# Minibinder design against methylated-DNA--protein-cysteine methyltransferase

The target was methylated-DNA--protein-cysteine methyltransferase: MFAEMNSPIGKIRIYACDKGIIRICIGQTPPLKISYAPSSSRAKTLLEGALKELSEYFAGERCEFTVPVNPQGTDFELKVWNAVKRIPYGETRTYKDIAAEIGSPRAFRAVGNALSRNPVPILIPCHRVVRSNGKLGGYTAGIKVKKYLLELEEKYKEKCKKRGTR

The starting binder was: QNEEENEEERIMKLIELENQIRYYRNQIYDYENDPDVDEEDKEFVAEIRKKLRKAIELYRALAARQ

Here is the predicted structure of the unmutated complex.
Amino acid sequence: MFAEMNSPIGKIRIYACDKGIIRICIGQTPPLKISYAPSSSRAKTLLEGALKELSEYFAGERCEFTVPVNPQGTDFELKVWNAVKRIPYGETRTYKDIAAEIGSPRAFRAVGNALSRNPVPILIPCHRVVRSNGKLGGYTAGIKVKKYLLELEEKYKEKCKKRGTR
Amino acid sequence: QNEEENEEERIMKLIELENQIRYYRNQIYDYENDPDVDEEDKEFVAEIRKKLRKAIELYRALAARQ
Repeated sequence: MFAEMNSPIGKIRIYACDKGIIRICIGQTPPLKISYAPSSSRAKTLLEGALKELSEYFAGERCEFTVPVNPQGTDFELKVWNAVKRIPYGETRTYKDIAAEIGSPRAFRAVGNALSRNPVPILIPCHRVVRSNGKLGGYTAGIKVKKYLLELEEKYKEKCKKRGTR
Repeated sequence: QNEEENEEERIMKLIELENQIRYYRNQIYDYENDPDVDEEDKEFVAEIRKKLRKAIELYRALAARQ
């Protein structure tokens, strides 16, 4: 089951199953006839929640997502993506920071590979991972989108703190 | 039906490879426009170029299947 929305970064397609959001496609939309997730009332509810929360995020009105994610990956990939999910809105971490957090401090290049395979961008905020020298590094939807997301979060981070969102 | 599930899986893999290709190209550009790269960075860029070539090869092979 999937839903679509327009956004400042292009068209977004969101896929869900009963356990959570399983994929977000930015600027890439598979043919409409293809269904990735089974139809269910829980998956519909999750998609409606994701659409609402993403709309609020792009409007600068939301800094934390409550909709669950259910990405598939290797044990290493899941460790990386979980560490990335802990990066607060409006903050960044380096590839080395993530590698150290997951107990593999020399594996910062492998962290980059794991981020290249992030199936649920934005909700798993890999745009918040940058190089140690301040350069942006890579992003699955391209560097223009990464810059946009970082600038959006910088613009609204003080407003989010005053709302008490965590 | 199994044929539609296989086609959906193929298309999702193509999207995944396309994302990886964009990611690697961005990394290469970022390093190549960095005046402070050292020999370790140059080795890393060579590794990324190898991964990029592999990803493009896999993308083309998978896209050619009908």

All structures and binding outcomes described here were computed rather than measured.

Trial 1. E8Q and E18L together were predicted to be equivalent to the incumbent, the best design so far and at this point the starting binder. Both lay in the binder's first helix. Q8 still rested against target I34 and S35 and added a hydrogen bond to the S35 backbone, while leucine could not make E18's bond to target Q28. Gain and loss may have cancelled, and neither substitution was kept.

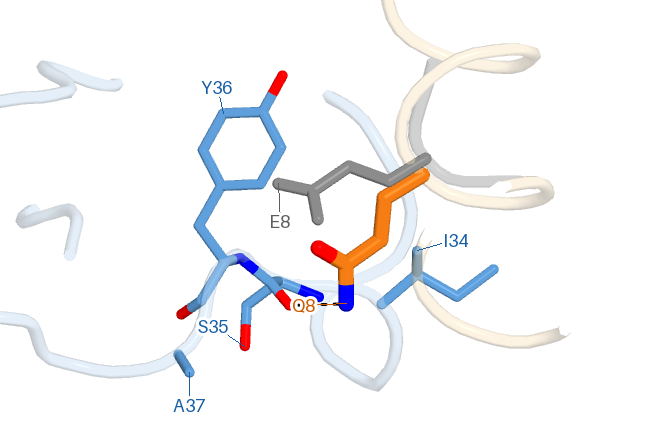
E8Q beside target I34, S35, Y36 and A37, with the old side chain gray, the new one orange and the target blue. In every panel, a dashed line is a polar contact in that particular model; the discussion ignores those that don't recur across predictions.

Trial 2. For Y23K with E47G, predicted affinity went down, and no reliable pose emerged. In the incumbent, Y23 of the first helix lay among target G112, L115, S116 and G138 to T140 and hydrogen-bonded to Y95. A flexible, charged lysine probably replaced that ring poorly, although glycine could also have loosened the second helix, where E47 had only grazed target R109.

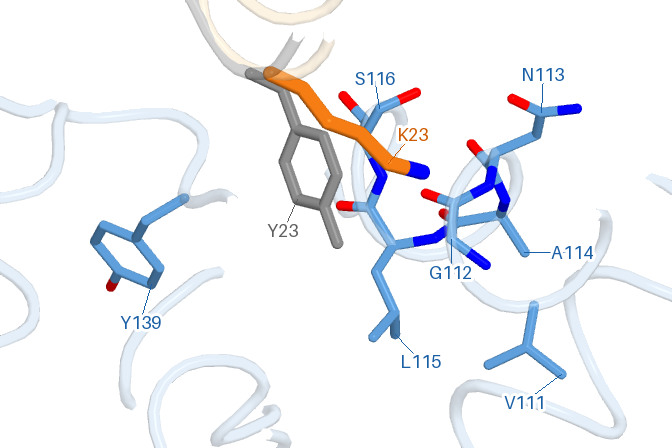
Y23K, overlaid on the earlier pose, with target V111 to S116 and Y139.

Trial 3. With E7D and Q27E in place, the target was predicted to be engaged better than by the incumbent. Binder position 7, previously without a steady contact, formed a salt bridge with target K33, whereas E27 merely brushed target G138, as the glutamine had. The new charge pair offered the simplest explanation, but the substitutions were not separated. Both were carried forward.

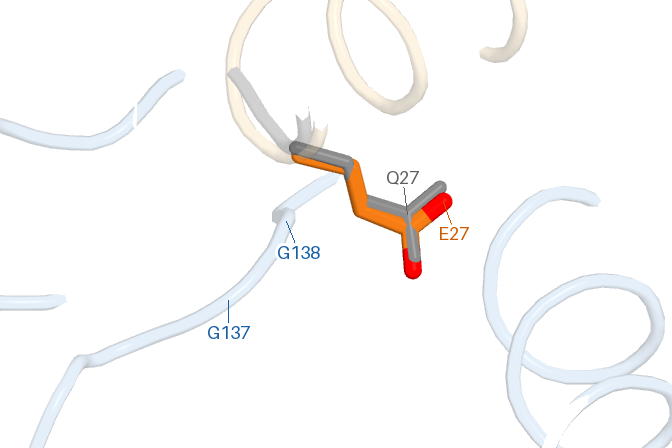
Q27E next to target G137 and G138.

Trial 4. Y23A, Y24I, E40D and K51R, set against the incumbent, gave far weaker predicted binding and no dependable pose. Alanine removed the ring that had covered the target surface between G112 and T140, the likeliest cause. Y24 had hardly met the target, but the changes to E40 and K51, which had hydrogen-bonded to target R109 and N113 respectively, may have contributed.

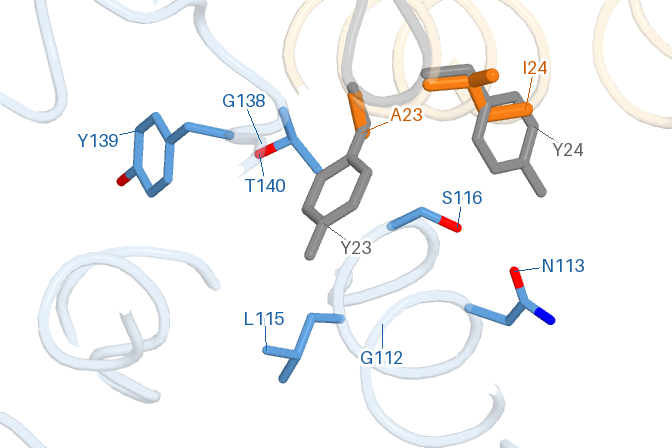
Y23A and Y24I, overlaid on the earlier pose, with target G112, N113, L115, S116 and G138 to T140.

Trial 5. Y23F, Y24W, E43A and F44W raised the predicted affinity. F23 gave up the hydrogen bonds to target Y95 and G112 but kept most of the packing, suggesting that the ring mattered more than the hydroxyl. Binder E27 now bonded to Y95 instead, and to the target G138 backbone. The larger W24 settled against target N113 and S116, W44 lay on target R109 as F44 had, and A43 stayed out of contact. All four entered the incumbent, with the credit undivided.

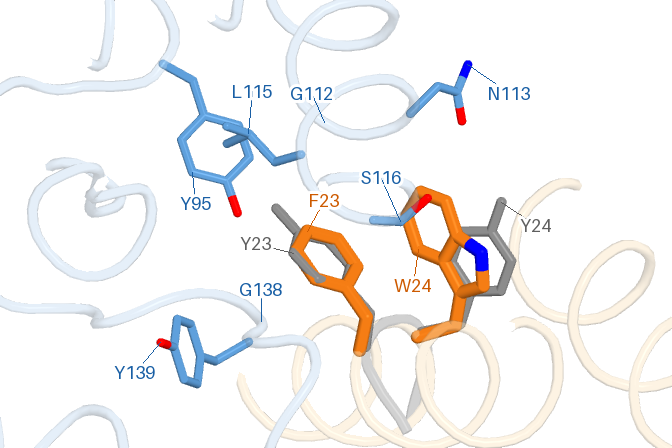
Y23F and Y24W among target Y95, G112, N113, L115, S116, G138 and Y139.

Trial 6. With E18Q, R22D, D34Y and E40L, modelled engagement was far worse than the incumbent's. Q18 lost the bond to target Q28, and D22 fell short of the target T140 backbone and A141, which arginine had reached. In the binder's loop, Y34 forfeited a salt bridge to target R131, while L40 kept its backbone bond to target R109. The losses may have added up, and aspartate may have been unwelcome near backbone carbonyls.

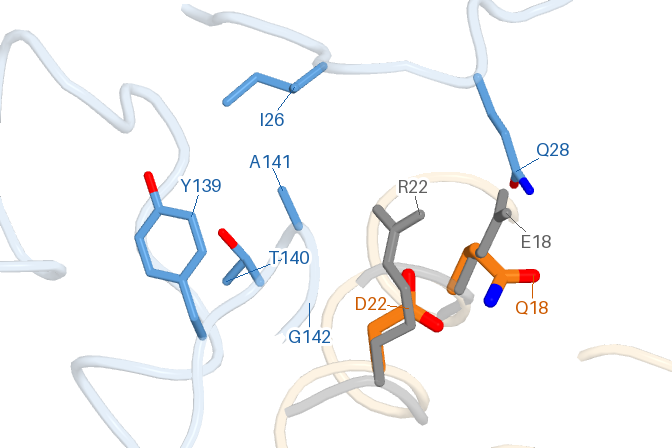
R22D and E18Q with target I26, Q28 and Y139 to G142.

Trial 7. I15E alone was predicted to bind more weakly than the incumbent. The isoleucine had packed against target C25, Q28 and P30, with a backbone hydrogen bond to Q28, and glutamate retained only C25. This largely nonpolar patch probably offered a carboxylate little in return for shedding its water.

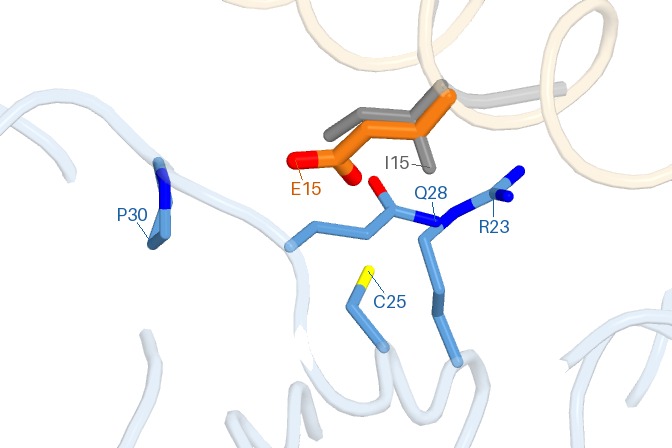
I15E with target R23, C25, Q28 and P30.

Trial 8. For R22S with F23H, the affinity prediction dropped sharply, and the binder could not be placed with confidence. Serine removed the long side chain beside target T140 and A141, and histidine put a smaller, polar ring where phenylalanine had met target L115 and Y139. Given the earlier results at position 23, histidine was the stronger suspect.

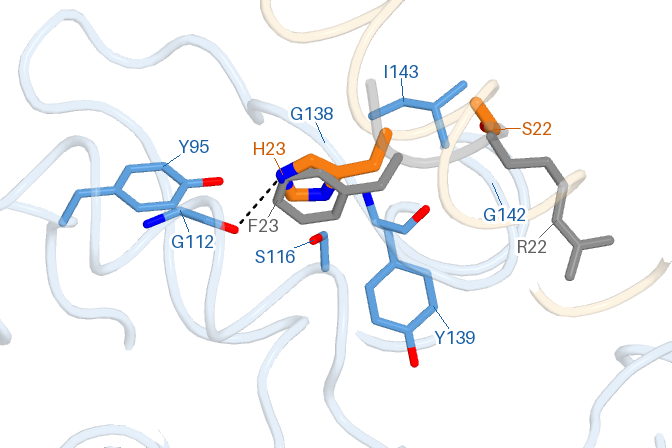
F23H and R22S with target Y95, G112, S116, G138, Y139, G142 and I143.

Trial 9. Carrying I15P, F23S, D30E and E40I, the binder was predicted to engage the target far worse than the incumbent, and its pose was uncertain. Serine removed the central ring, proline likely strained the first helix, and lengthening D30 may have upset its bonds to the backbone of target L136 and G137. E40 had bonded only through its own backbone. No single cause could be assigned.

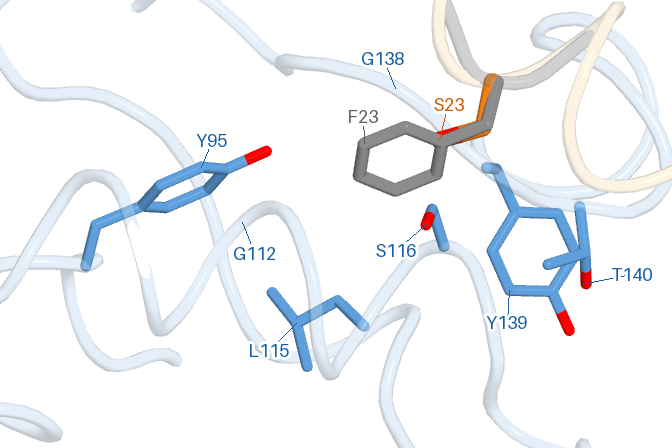
F23S, overlaid on the earlier pose, with target Y95, G112, L115, S116 and G138 to T140.

Trial 10. E18L, N19Y, W24L and E27V came out far weaker than the incumbent in the prediction, without a trustworthy pose. Binder E18 and N19 had both bonded to target Q28, E27 to target Y95 and G138, and W24 had covered target N113 and S116. F23 was untouched, so the ring evidently could not hold the interface with so much altered around it.

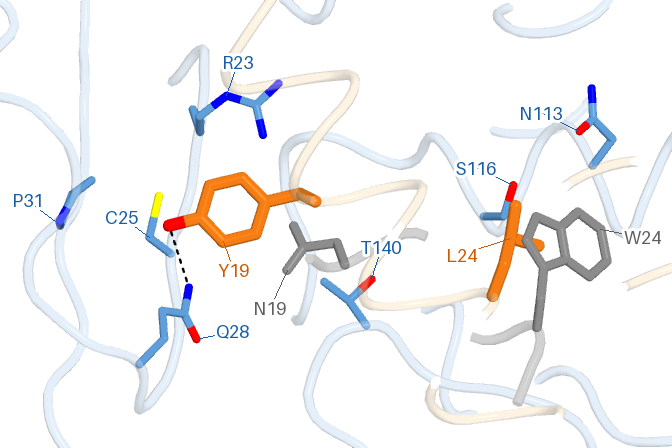
N19Y and W24L with target R23, C25, Q28, P31, N113, S116 and T140.

Trial 11. N19Y by itself lowered the predicted affinity. The tyrosine stayed on target T140 and traded the bond to Q28 for contact with C25 and a bond to the I26 backbone. However, binder R22 lost its hold on target T140 and A141, and F23 came off target G112. The bulkier side chain seemed to have displaced its neighbours.

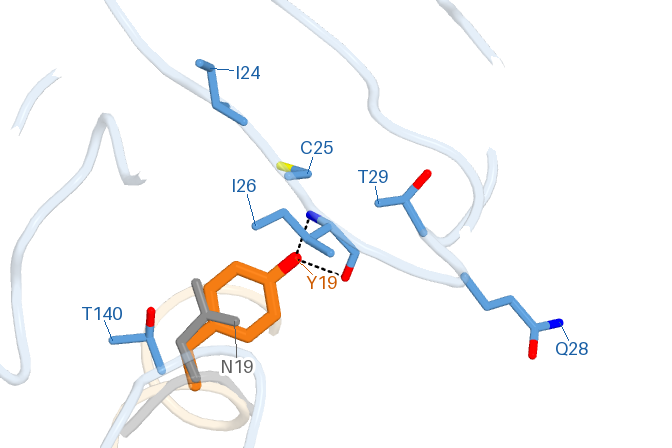
N19Y with target I24, C25, I26, Q28, T29 and T140.

Trial 12. With I15V, E16P, Y31I and E40Y in place, computed engagement was worse than the incumbent's. The shorter V15 scarcely reached target C25, and P16 abolished a salt bridge to target R23 while probably distorting the helix. I31 still lay on target R131, and Y40 gained packing on target F108 and R109, but apparently this did not make up the difference.

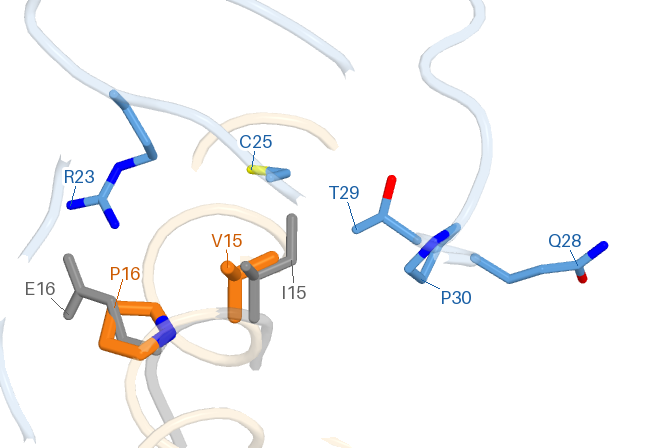
I15V and E16P with target R23, C25, Q28, T29 and P30.

Trial 13. N26G, compared with the incumbent, gave stronger predicted binding. Asparagine had packed against target G138 and I143, which glycine only skimmed. Yet binder F23 gained a backbone-to-backbone hydrogen bond with target Y139, and D30 gained packing on target K135 and G137. Removing the side chain probably let the helix sit closer to this glycine-rich loop, outweighing glycine's usual cost in a helix. The substitution was carried forward.

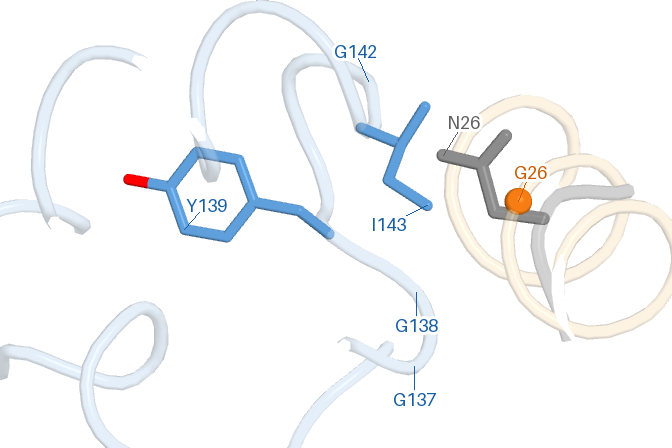
N26G facing target G137, G138, Y139, G142 and I143.

Trial 14. For I15F, E18L, R22Q and Y31T, predicted affinity fell. F15 packed on target C25, Q28 and P30, Q22 kept the bond to target T140 but not to I26, and T31 exchanged packing on target R131 for a hydrogen bond. L18 left target Q28, and binder N19 lost its bond there too. Losing both side-chain partners of Q28 was a plausible cause, though not an isolated one.

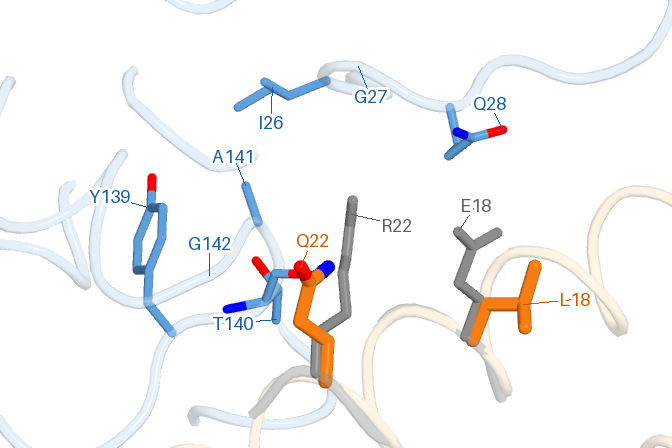
R22Q and E18L with target I26 to Q28 and Y139 to G142.

Trial 15. With E16V, E27L, E47W and K51R, the target was predicted to be engaged about as well as by the incumbent. V16 swapped the salt bridge to target R23 for packing on R117, and L27 swapped its bonds to target Y95 and G138 for packing on R131 and G137. W47 reached target R109, and R51 preserved the bond to target N113. New packing may have offset the polar losses, and the incumbent stood.

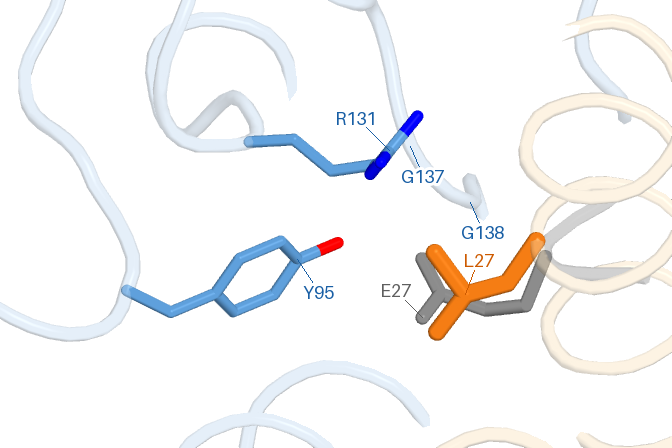
E27L with target Y95, R131, G137 and G138.

Trial 16. R22A was predicted to be roughly equivalent to the incumbent and was not kept. Arginine had bonded to the backbone of target I26 and T140 and packed against T140 and A141, and alanine made only glancing contacts. Those interactions apparently contributed little overall, so the earlier setbacks involving position 22 probably owed more to other changes than to losing arginine.

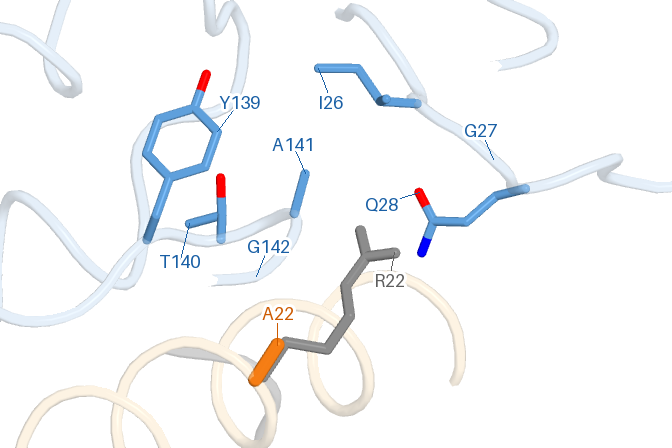
R22A with target I26 to Q28 and Y139 to G142.

Trial 17. Q20M left the affinity prediction essentially flat. Methionine kept glutamine's contact with target S116 and extended to R117, while binder W24 picked up target G112. The extra packing brought no evident benefit, and the substitution was not adopted.

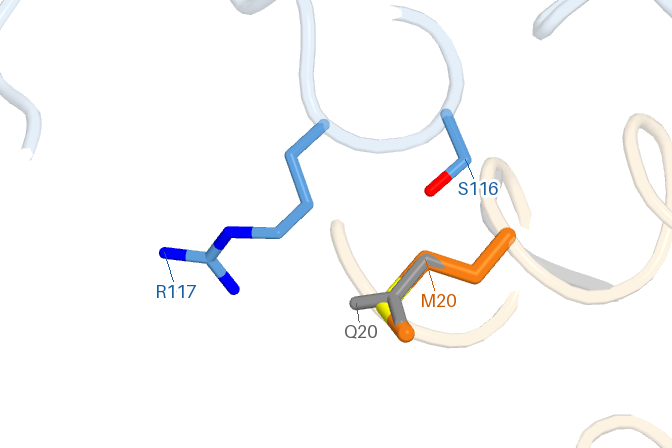
Q20M beside target S116 and R117.

The best design was the one from trial 13, carrying E7D, Y23F, Y24W, N26G, Q27E, E43A and F44W. It was predicted to bind far better than the starting binder, with a confidently modelled interface.

Its sequence was: QNEEENDEERIMKLIELENQIRFWRGEIYDYENDPDVDEEDKAWVAEIRKKLRKAIELYRALAARQ

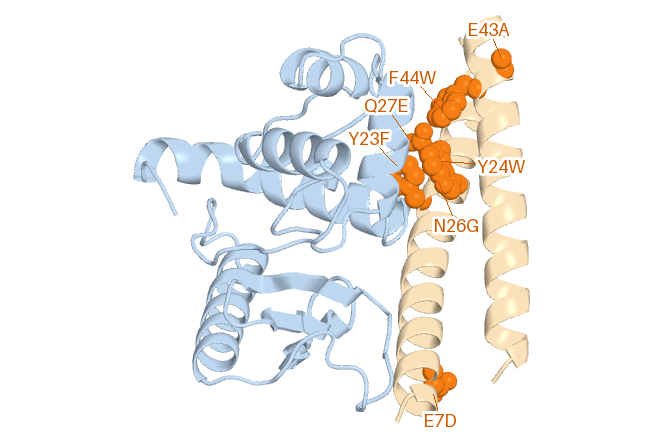
The final complex, with the target pale blue, the binder pale orange and side chains that differ from the start as orange spheres.

Taken together, the predictions favored a binder whose first helix set a phenylalanine or tyrosine at position 23 against target L115, S116 and G138 to T140. Every variant with another residue there lost its reliable pose, although each also carried other substitutions. Single substitutions supported glycine over asparagine at 26, facing the target's glycine-rich loop, asparagine over the bulky tyrosine at 19, and isoleucine over glutamate at 15, beside target C25 and P30.

Support from grouped substitutions was less direct. It favored tryptophans at binder positions 24 and 44, against target N113 and R109 respectively, an aspartate at 7 near target K33, and glutamate at 27 near target Y95, though leucine there was tolerated in one combination. Binder D30 anchored the target backbone at L136 and G137, while positions 20 and 22 accepted methionine and alanine with little predicted change. The predictions argued against losing the large ring at 23, crowding 19, putting a negative charge at 15 and, more tentatively, introducing proline into the first helix or stripping target Q28 of both its side-chain partners.